The target is an excisionase from Bacillota, or possibly one domain of it. Excisionases help remove integrated genetic elements from DNA.

Target sequence: MDNGVLAYRALLEKRKEKAPFWEKNVLTVEEAAEYTGIGRTKIRQIIMKGDCPFAVTNGVQVCVIRDKFIDYLDKQFRI

Starting design, a 76-residue minibinder: SPLAREAFEAAKSLARRGRATMRALRRAGRLSPAIRRRFERLLREARRMRARPGLSHSDRTLFRIMVRRFEALLAQ

Predicted structure:
């Protein structure tokens, strides 16, 4: 059963709130790329590996949870 | 909030200029004094933003990541 569709739709409802995306926690891949400077292709590659902690997918549709994405990056670039 | 917008604009600017400087580094094949100065300016700006009071966790963490990356590049 694909509970991901329900989770994805719930995140889309939160995205519809009137606010600039720099104030939102739910981003598109394009917005996440713009925010972090990491290329869209790289972000999609990370998501496609599976078990991604920061993205919710529905087929090709993707929502990126900003706080989780930033925490993921923090762990990847530790000294 | 005005701080969130400022943080976003700074992050976007740092990311764009950081990528451009990385391209210059790859073309030159070494960390020339000019390229070093570009990374040093980016590092100073990222540190200033990281120090801003009131940043969200995500914004402060993003600038911390940028600081770490620029420091590593300058250490090579």
């Amino acid at each position: 059963m694909d509970n991901g569709v329900l989770a994805y739709r719930a995140l889309l409802e939160k995205r519809k709130e009137k606010a600039p995306f720099w104030e939102k926690n739910v981003l598109t891949v394009e917005e996440a790329a713009e925010y972090t400077g990491i290329g869209r292709t790289k972000i999609r590659q990370i998501i496609m590996k599976g078990d991604c902690p920061f993205a919710v997918t529905n087929g090709v549709q993707v929502c990126v949870i900003r706080d989780k994405f930033i925490d993921y990056l923090d762990k990847q670039f530790r000294i | 909030s005005p701080l969130a917008r400022e943080a976003f604009e700074a992050a976007k600017s740092l990311a764009r200029r950081g990528r451009a400087t990385m391209r210059a580094l790859r073309r030159a094949g070494r960390l020339s004094p000019a390229i070093r100065r570009r990374f040093e300016r980016l590092l100073r700006e990222a540190r200033r933003m990281r120090a801003r009071p009131g940043l969200s966790h995500s914004d402060r963490t993003l600038f911390r990541i940028m600081v770490r990356r620029f420091e590593a590049l300058l250490a090579q």

The site combines helical target residues (E34 to T36, and several from R66 to F77) with loop residues F21 to E23, G37, I38 and R78. All structures and outcomes here are computed, and none has been checked by experiment. Each mutant alters the current lead, initially the starting design, and every substitution is in the binder.

## Mutant 1

Problem: In helix 1, F8 lies against target F21, W22, E34 and Y35. In helix 3, R64 forms a salt bridge with target D74. Which direction does predicted binding move with F8S/R64V?

Solution: Sharply downward. The binder cannot be placed reliably. Losing the aromatic ring, the charge pair or both may be responsible.

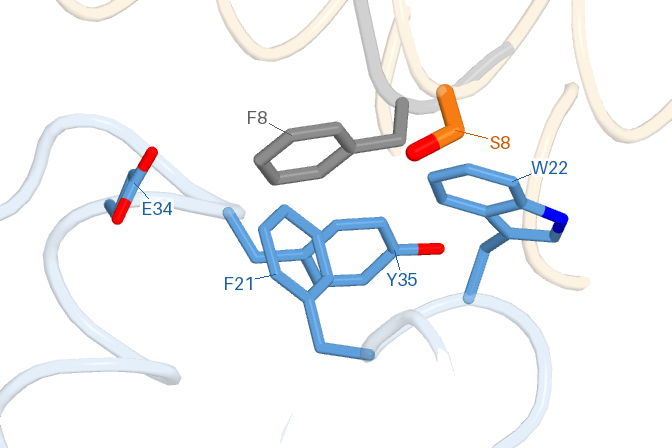
F8S beside target F21, W22, E34 and Y35, with the old side chain gray, the new one orange and target residues blue. Throughout, dashed lines are the polar contacts of just the one model drawn; the text counts only contacts that most of the models share.

## Mutant 2

Problem: In helix 3, T61 touches target I70 and D74, and I65 touches target L73 and D74. Is predicted binding lost with T61S/I65R?

Solution: Yes, it declines steeply, leaving no dependable pose. Serine offers less surface, and arginine may be too polar beside target L73.

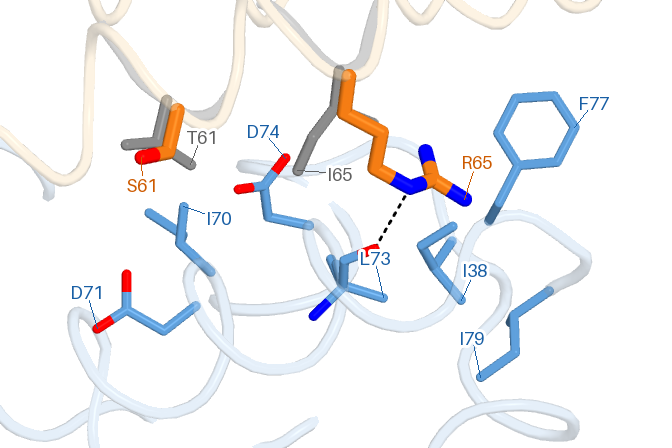
T61S/I65R near target I70, L73, D74 and F77.

## Mutant 3

Problem: A4 grazes target W22 and E23, while S58 hydrogen-bonds to target D67. What happens to predicted binding in the A4V/S58F variant?

Solution: It goes down. V4 meets target W22, and F58 meets target Y35, R66 and I70. The added packing may not repay the lost hydrogen bond.

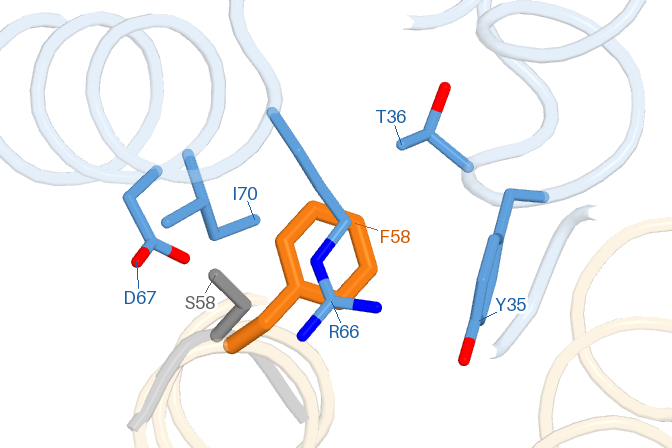
S58F among target Y35, R66, D67 and I70.

## Mutant 4

Problem: Neither G18 in helix 1 nor R69 in helix 3 touches the target consistently. Is the target predicted to be bound less tightly after G18I/R69Y?

Solution: Yes, less tightly. Neither replacement makes a lasting contact, so the contacts leave this unexplained.

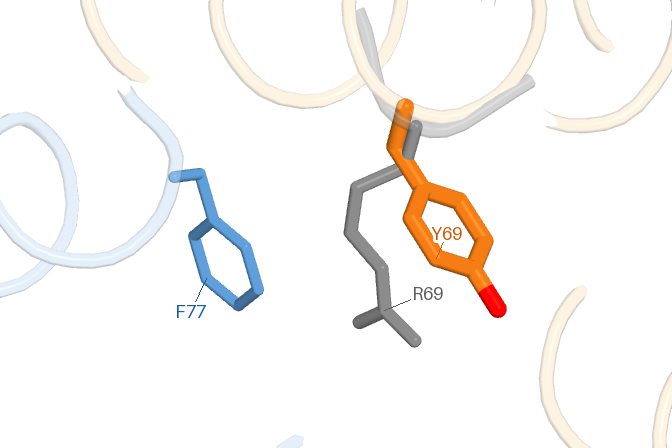
R69Y with target F77.

## Mutant 5

Problem: R5 rests on target W22, which F8 also touches. Would R5L/F8M strengthen the binder's predicted grip?

Solution: No, it stays roughly where it was, and the lead stands. L5 still meets target W22, and M8 keeps the three target aromatics, though not E34. Binder H57 and R68 each lose a hydrogen bond. Flexible, nonpolar methionine seems a workable stand-in for the ring.

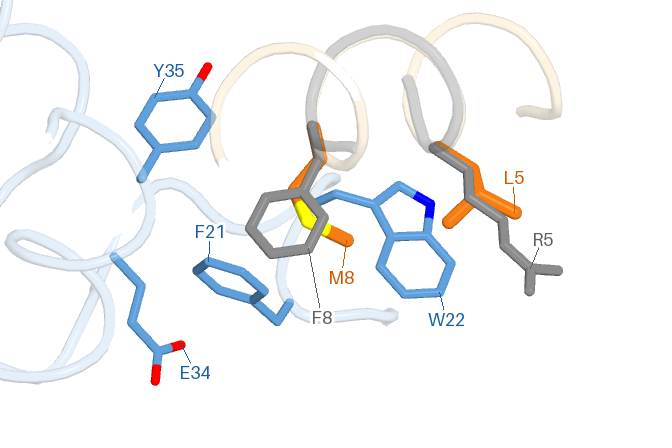
R5L/F8M beside target F21, W22, E34 and Y35.

## Mutant 6

Problem: I65 touches target L73 and D74. R68 pairs with target D74, hydrogen-bonds to the backbone of D74 and F77, and touches I79. Which direction does predicted binding move with I65R/R68K?

Solution: Far downward, with no trustworthy pose. Lysine keeps the charge, so suspicion falls on I65R, shared with mutant 2.

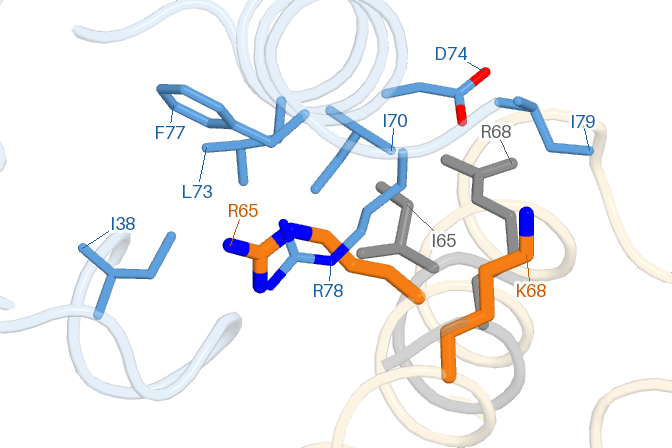
I65R/R68K near target L73, D74, F77 and I79.

## Mutant 7

Problem: R64 and R68 both form salt bridges with target D74. Is predicted binding lost with R64K/R68I?

Solution: No, it is about preserved, and the lead stands. K64 keeps its bridge, I68 makes no regular contact, and binder H57 loses its hydrogen bond. One positive partner for target D74 may suffice.

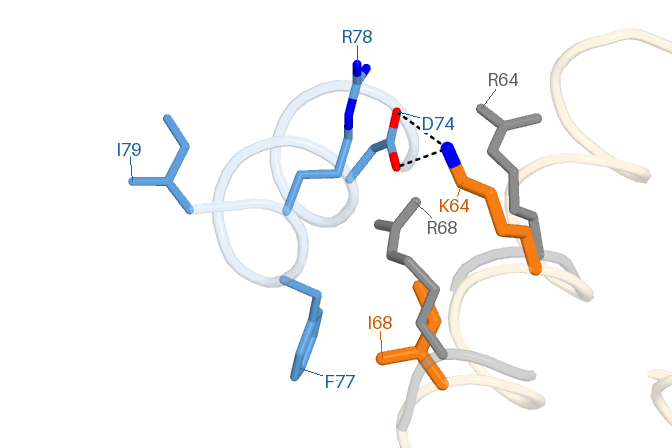
R64K/R68I near target D74, F77, R78 and I79.

## Mutant 8

Problem: R19 hydrogen-bonds to the backbone of target G37, and H57 to target D71. What happens to predicted binding in the R19H/H57A variant?

Solution: It goes down. H19 keeps the bond and leans on target G37, while A57 loses contact. Mutants 5 and 7 shed H57's bond without clear cost, so that loss alone is a doubtful explanation.

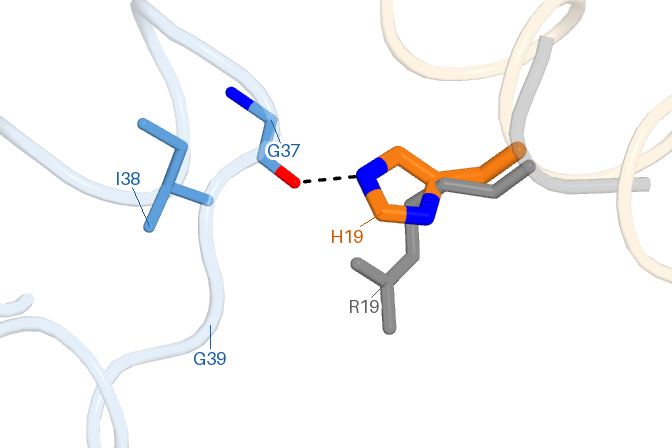
R19H beside target G37, I38 and G39.

## Mutant 9

Problem: A4 skims target W22 and E23, while L62 nestles against target Y35, T36 and I70. Is the target predicted to be bound less tightly after A4F/L62I?

Solution: Yes, less tightly. F4 reaches target E23, I62 keeps only target T36, and binder K12 loses its salt bridge. Isoleucine branches nearer the backbone and may fill this nonpolar patch less well.

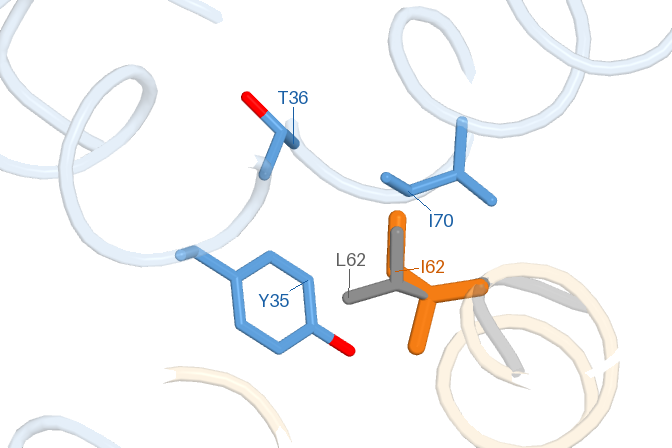
L62I beside target Y35, T36 and I70.

## Mutant 10

Problem: A15 in helix 1 brushes target T36 and G37, while R69 has no lasting partner. Would A15N/R69K strengthen the predicted grip?

Solution: Yes, it strengthens, and this mutant becomes the current lead. N15 hydrogen-bonds to the backbone of target Y35 and touches G37, while K69 rests on target F77. Either could help, since both engage the target where their predecessors hardly did.

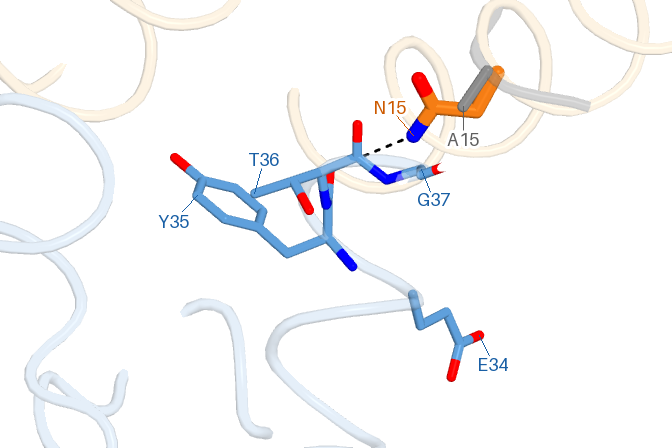
A15N beside target E34, Y35, T36 and G37.

## Mutant 11

Problem: N15 bonds to the target backbone at Y35, and I65 now touches target L73, D74 and F77. Which direction does predicted binding move with N15I/I65R?

Solution: Steeply downward, and the pose becomes uncertain. I15 has no hydrogen-bonding side chain, but I65R is again the common suspect, although never tested alone.

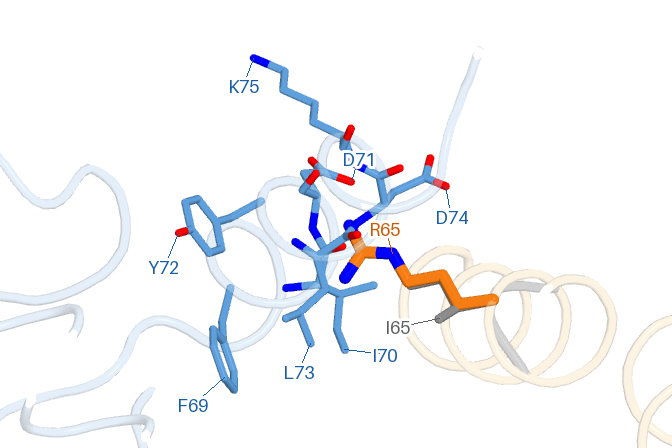
I65R, laid onto the earlier design's pose, near target I70, L73 and D74.

## Mutant 12

Problem: K12 pairs with target E34. S58 hydrogen-bonds to target Y35 and D67 and touches R66. Is predicted binding lost with K12R/S58K?

Solution: Yes, it declines. R12 keeps the salt bridge. K58 touches target D67 and I70 and pairs with D71, but drops serine's hydrogen bonds. As with F58, a large side chain may suit this spot poorly.

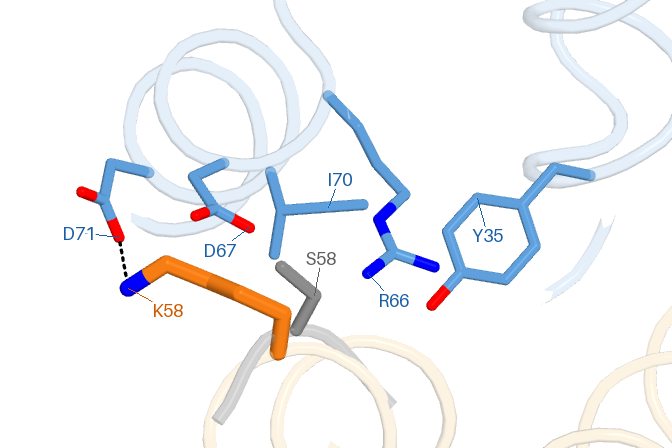
S58K among target Y35, R66, D67, I70 and D71.

## Mutant 13

Problem: A4 only grazes the target, while F8 lies against target F21, W22, E34 and Y35. What happens to predicted binding in the A4L/F8Y variant?

Solution: It stays about put, and the lead stands. L4 touches target E23. Y8 keeps the aromatic contacts and hydrogen-bonds to target E34, so its ring probably does the same job.

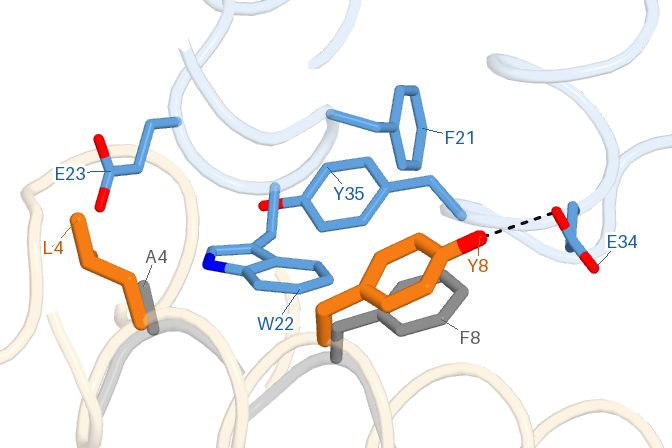
A4L/F8Y near target F21, W22, E23, E34 and Y35.

## Mutant 14

Problem: A11 in helix 1 just reaches target Y35, and K69 rests on target F77. Is the target predicted to be bound less tightly after A11H/K69E?

Solution: No, more tightly, making this the current lead. H11 settles against target T36, perhaps filling space that alanine leaves empty. E69 still touches target F77 despite the charge reversal. Their contributions cannot be separated.

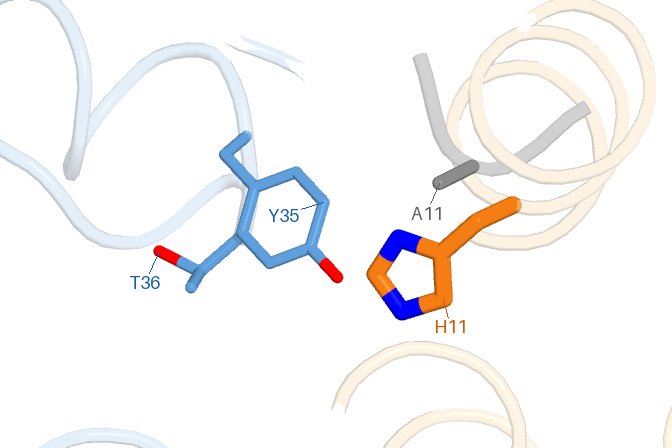
A11H beside target Y35 and T36.

## Mutant 15

Problem: R5 lies on target W22, and K12 pairs with target E34. Would R5H/K12D strengthen the predicted grip?

Solution: No, it barely changes, and the lead stands. H5 still meets target W22, while D12 has no consistent partner. This salt bridge appears dispensable.

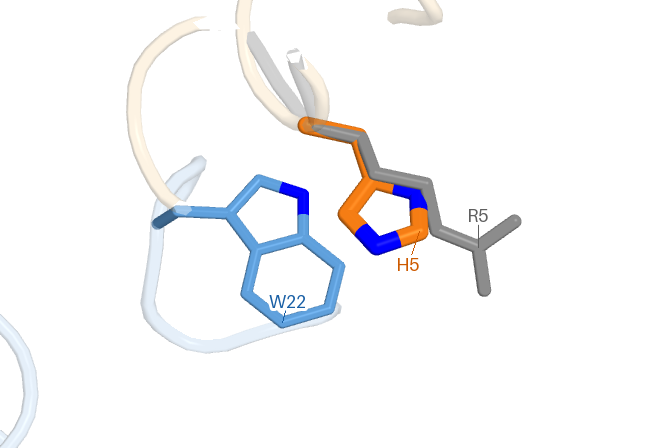
R5H beside target W22.

## Mutant 16

Problem: H11 touches target T36, and R19 bonds to the backbone of target G37. Which direction does predicted binding move with H11M/R19A?

Solution: Far downward. M11 shifts to target Y35, A19 loses contact, and binder S58 parts from target Y35 and R66. Helix 1 may lose its hold on the target's T36 and G37 turn through either substitution.

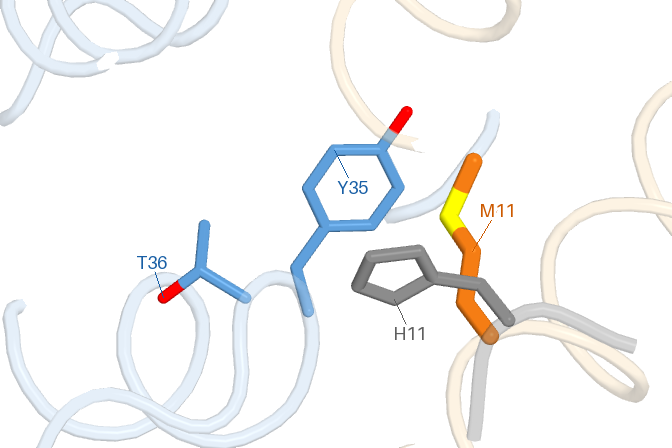
H11M beside target Y35 and T36.

## Mutant 17

Problem: R5 touches target W22, and D59 in helix 3 hydrogen-bonds to target Y35. Is predicted binding lost with R5E/D59M?

Solution: Yes, it declines. Both replacements touch the same partners, but M59 makes no hydrogen bond. That loss, or E5's negative charge near target E23, could be responsible.

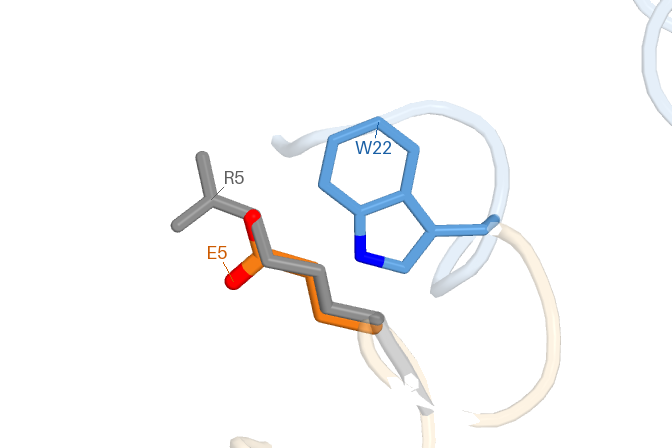
R5E beside target W22.

## Mutant 18

Problem: L62 touches target Y35 and I70. R68 bonds to target D74 and F77 but sits near positively charged target R78. What happens to predicted binding in the L62H/R68P variant?

Solution: It falls sharply, and no credible pose emerges. Histidine brings polarity to a nonpolar patch. Mutant 7 tolerates losing R68's contacts, but proline may also distort helix 3.

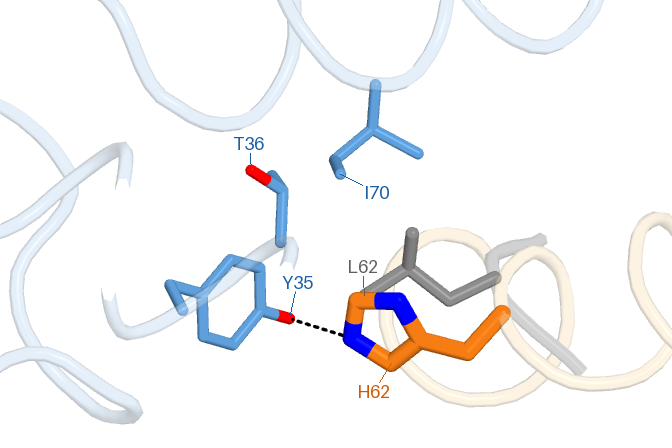
L62H beside target Y35, T36 and I70.

## What the target wants

The best design is mutant 14, carrying A11H/A15N/R69E relative to the start. Its modelled interface is confident, and its predicted binding is far better. Here N15 hydrogen-bonds to the backbone of target T36.

Final design: SPLAREAFEAHKSLNRRGRATMRALRRAGRLSPAIRRRFERLLREARRMRARPGLSHSDRTLFRIMVREFEALLAQ

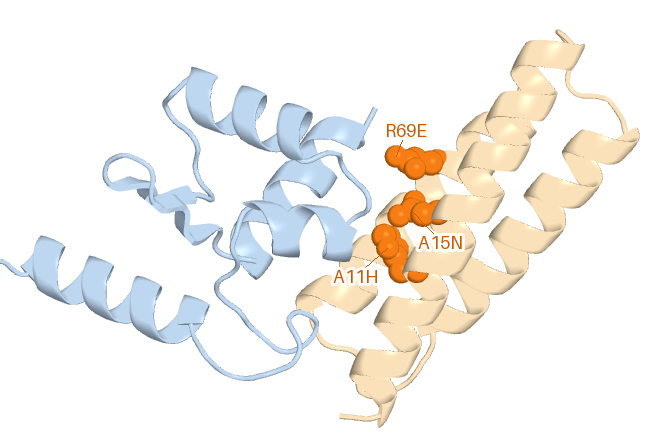
The final complex, with the target pale blue, the binder pale orange and side chains that differ from the start as orange spheres.

Because substitutions come in pairs, these preferences are inferences. In helix 1, the predictions favor a large hydrophobic residue at 8 (F, M or Y) against target F21, W22 and Y35. They also favor H11, N15 and R19 along target T36 and G37. The binder's salt bridge from K12 seems optional.

In helix 3, they favor small, polar S58 by target R66 and D67, and D59 bonding to target Y35. L62 and I65 supply nonpolar packing across target Y35, I70, L73 and F77. Position 64 suits a positive partner for target D74, while 69 can touch target F77 with either charge.

The predictions argue against arginine at 65, bulk at 58, proline within helix 3, replacing L62, and shrinking F8 or R19 to a tiny side chain.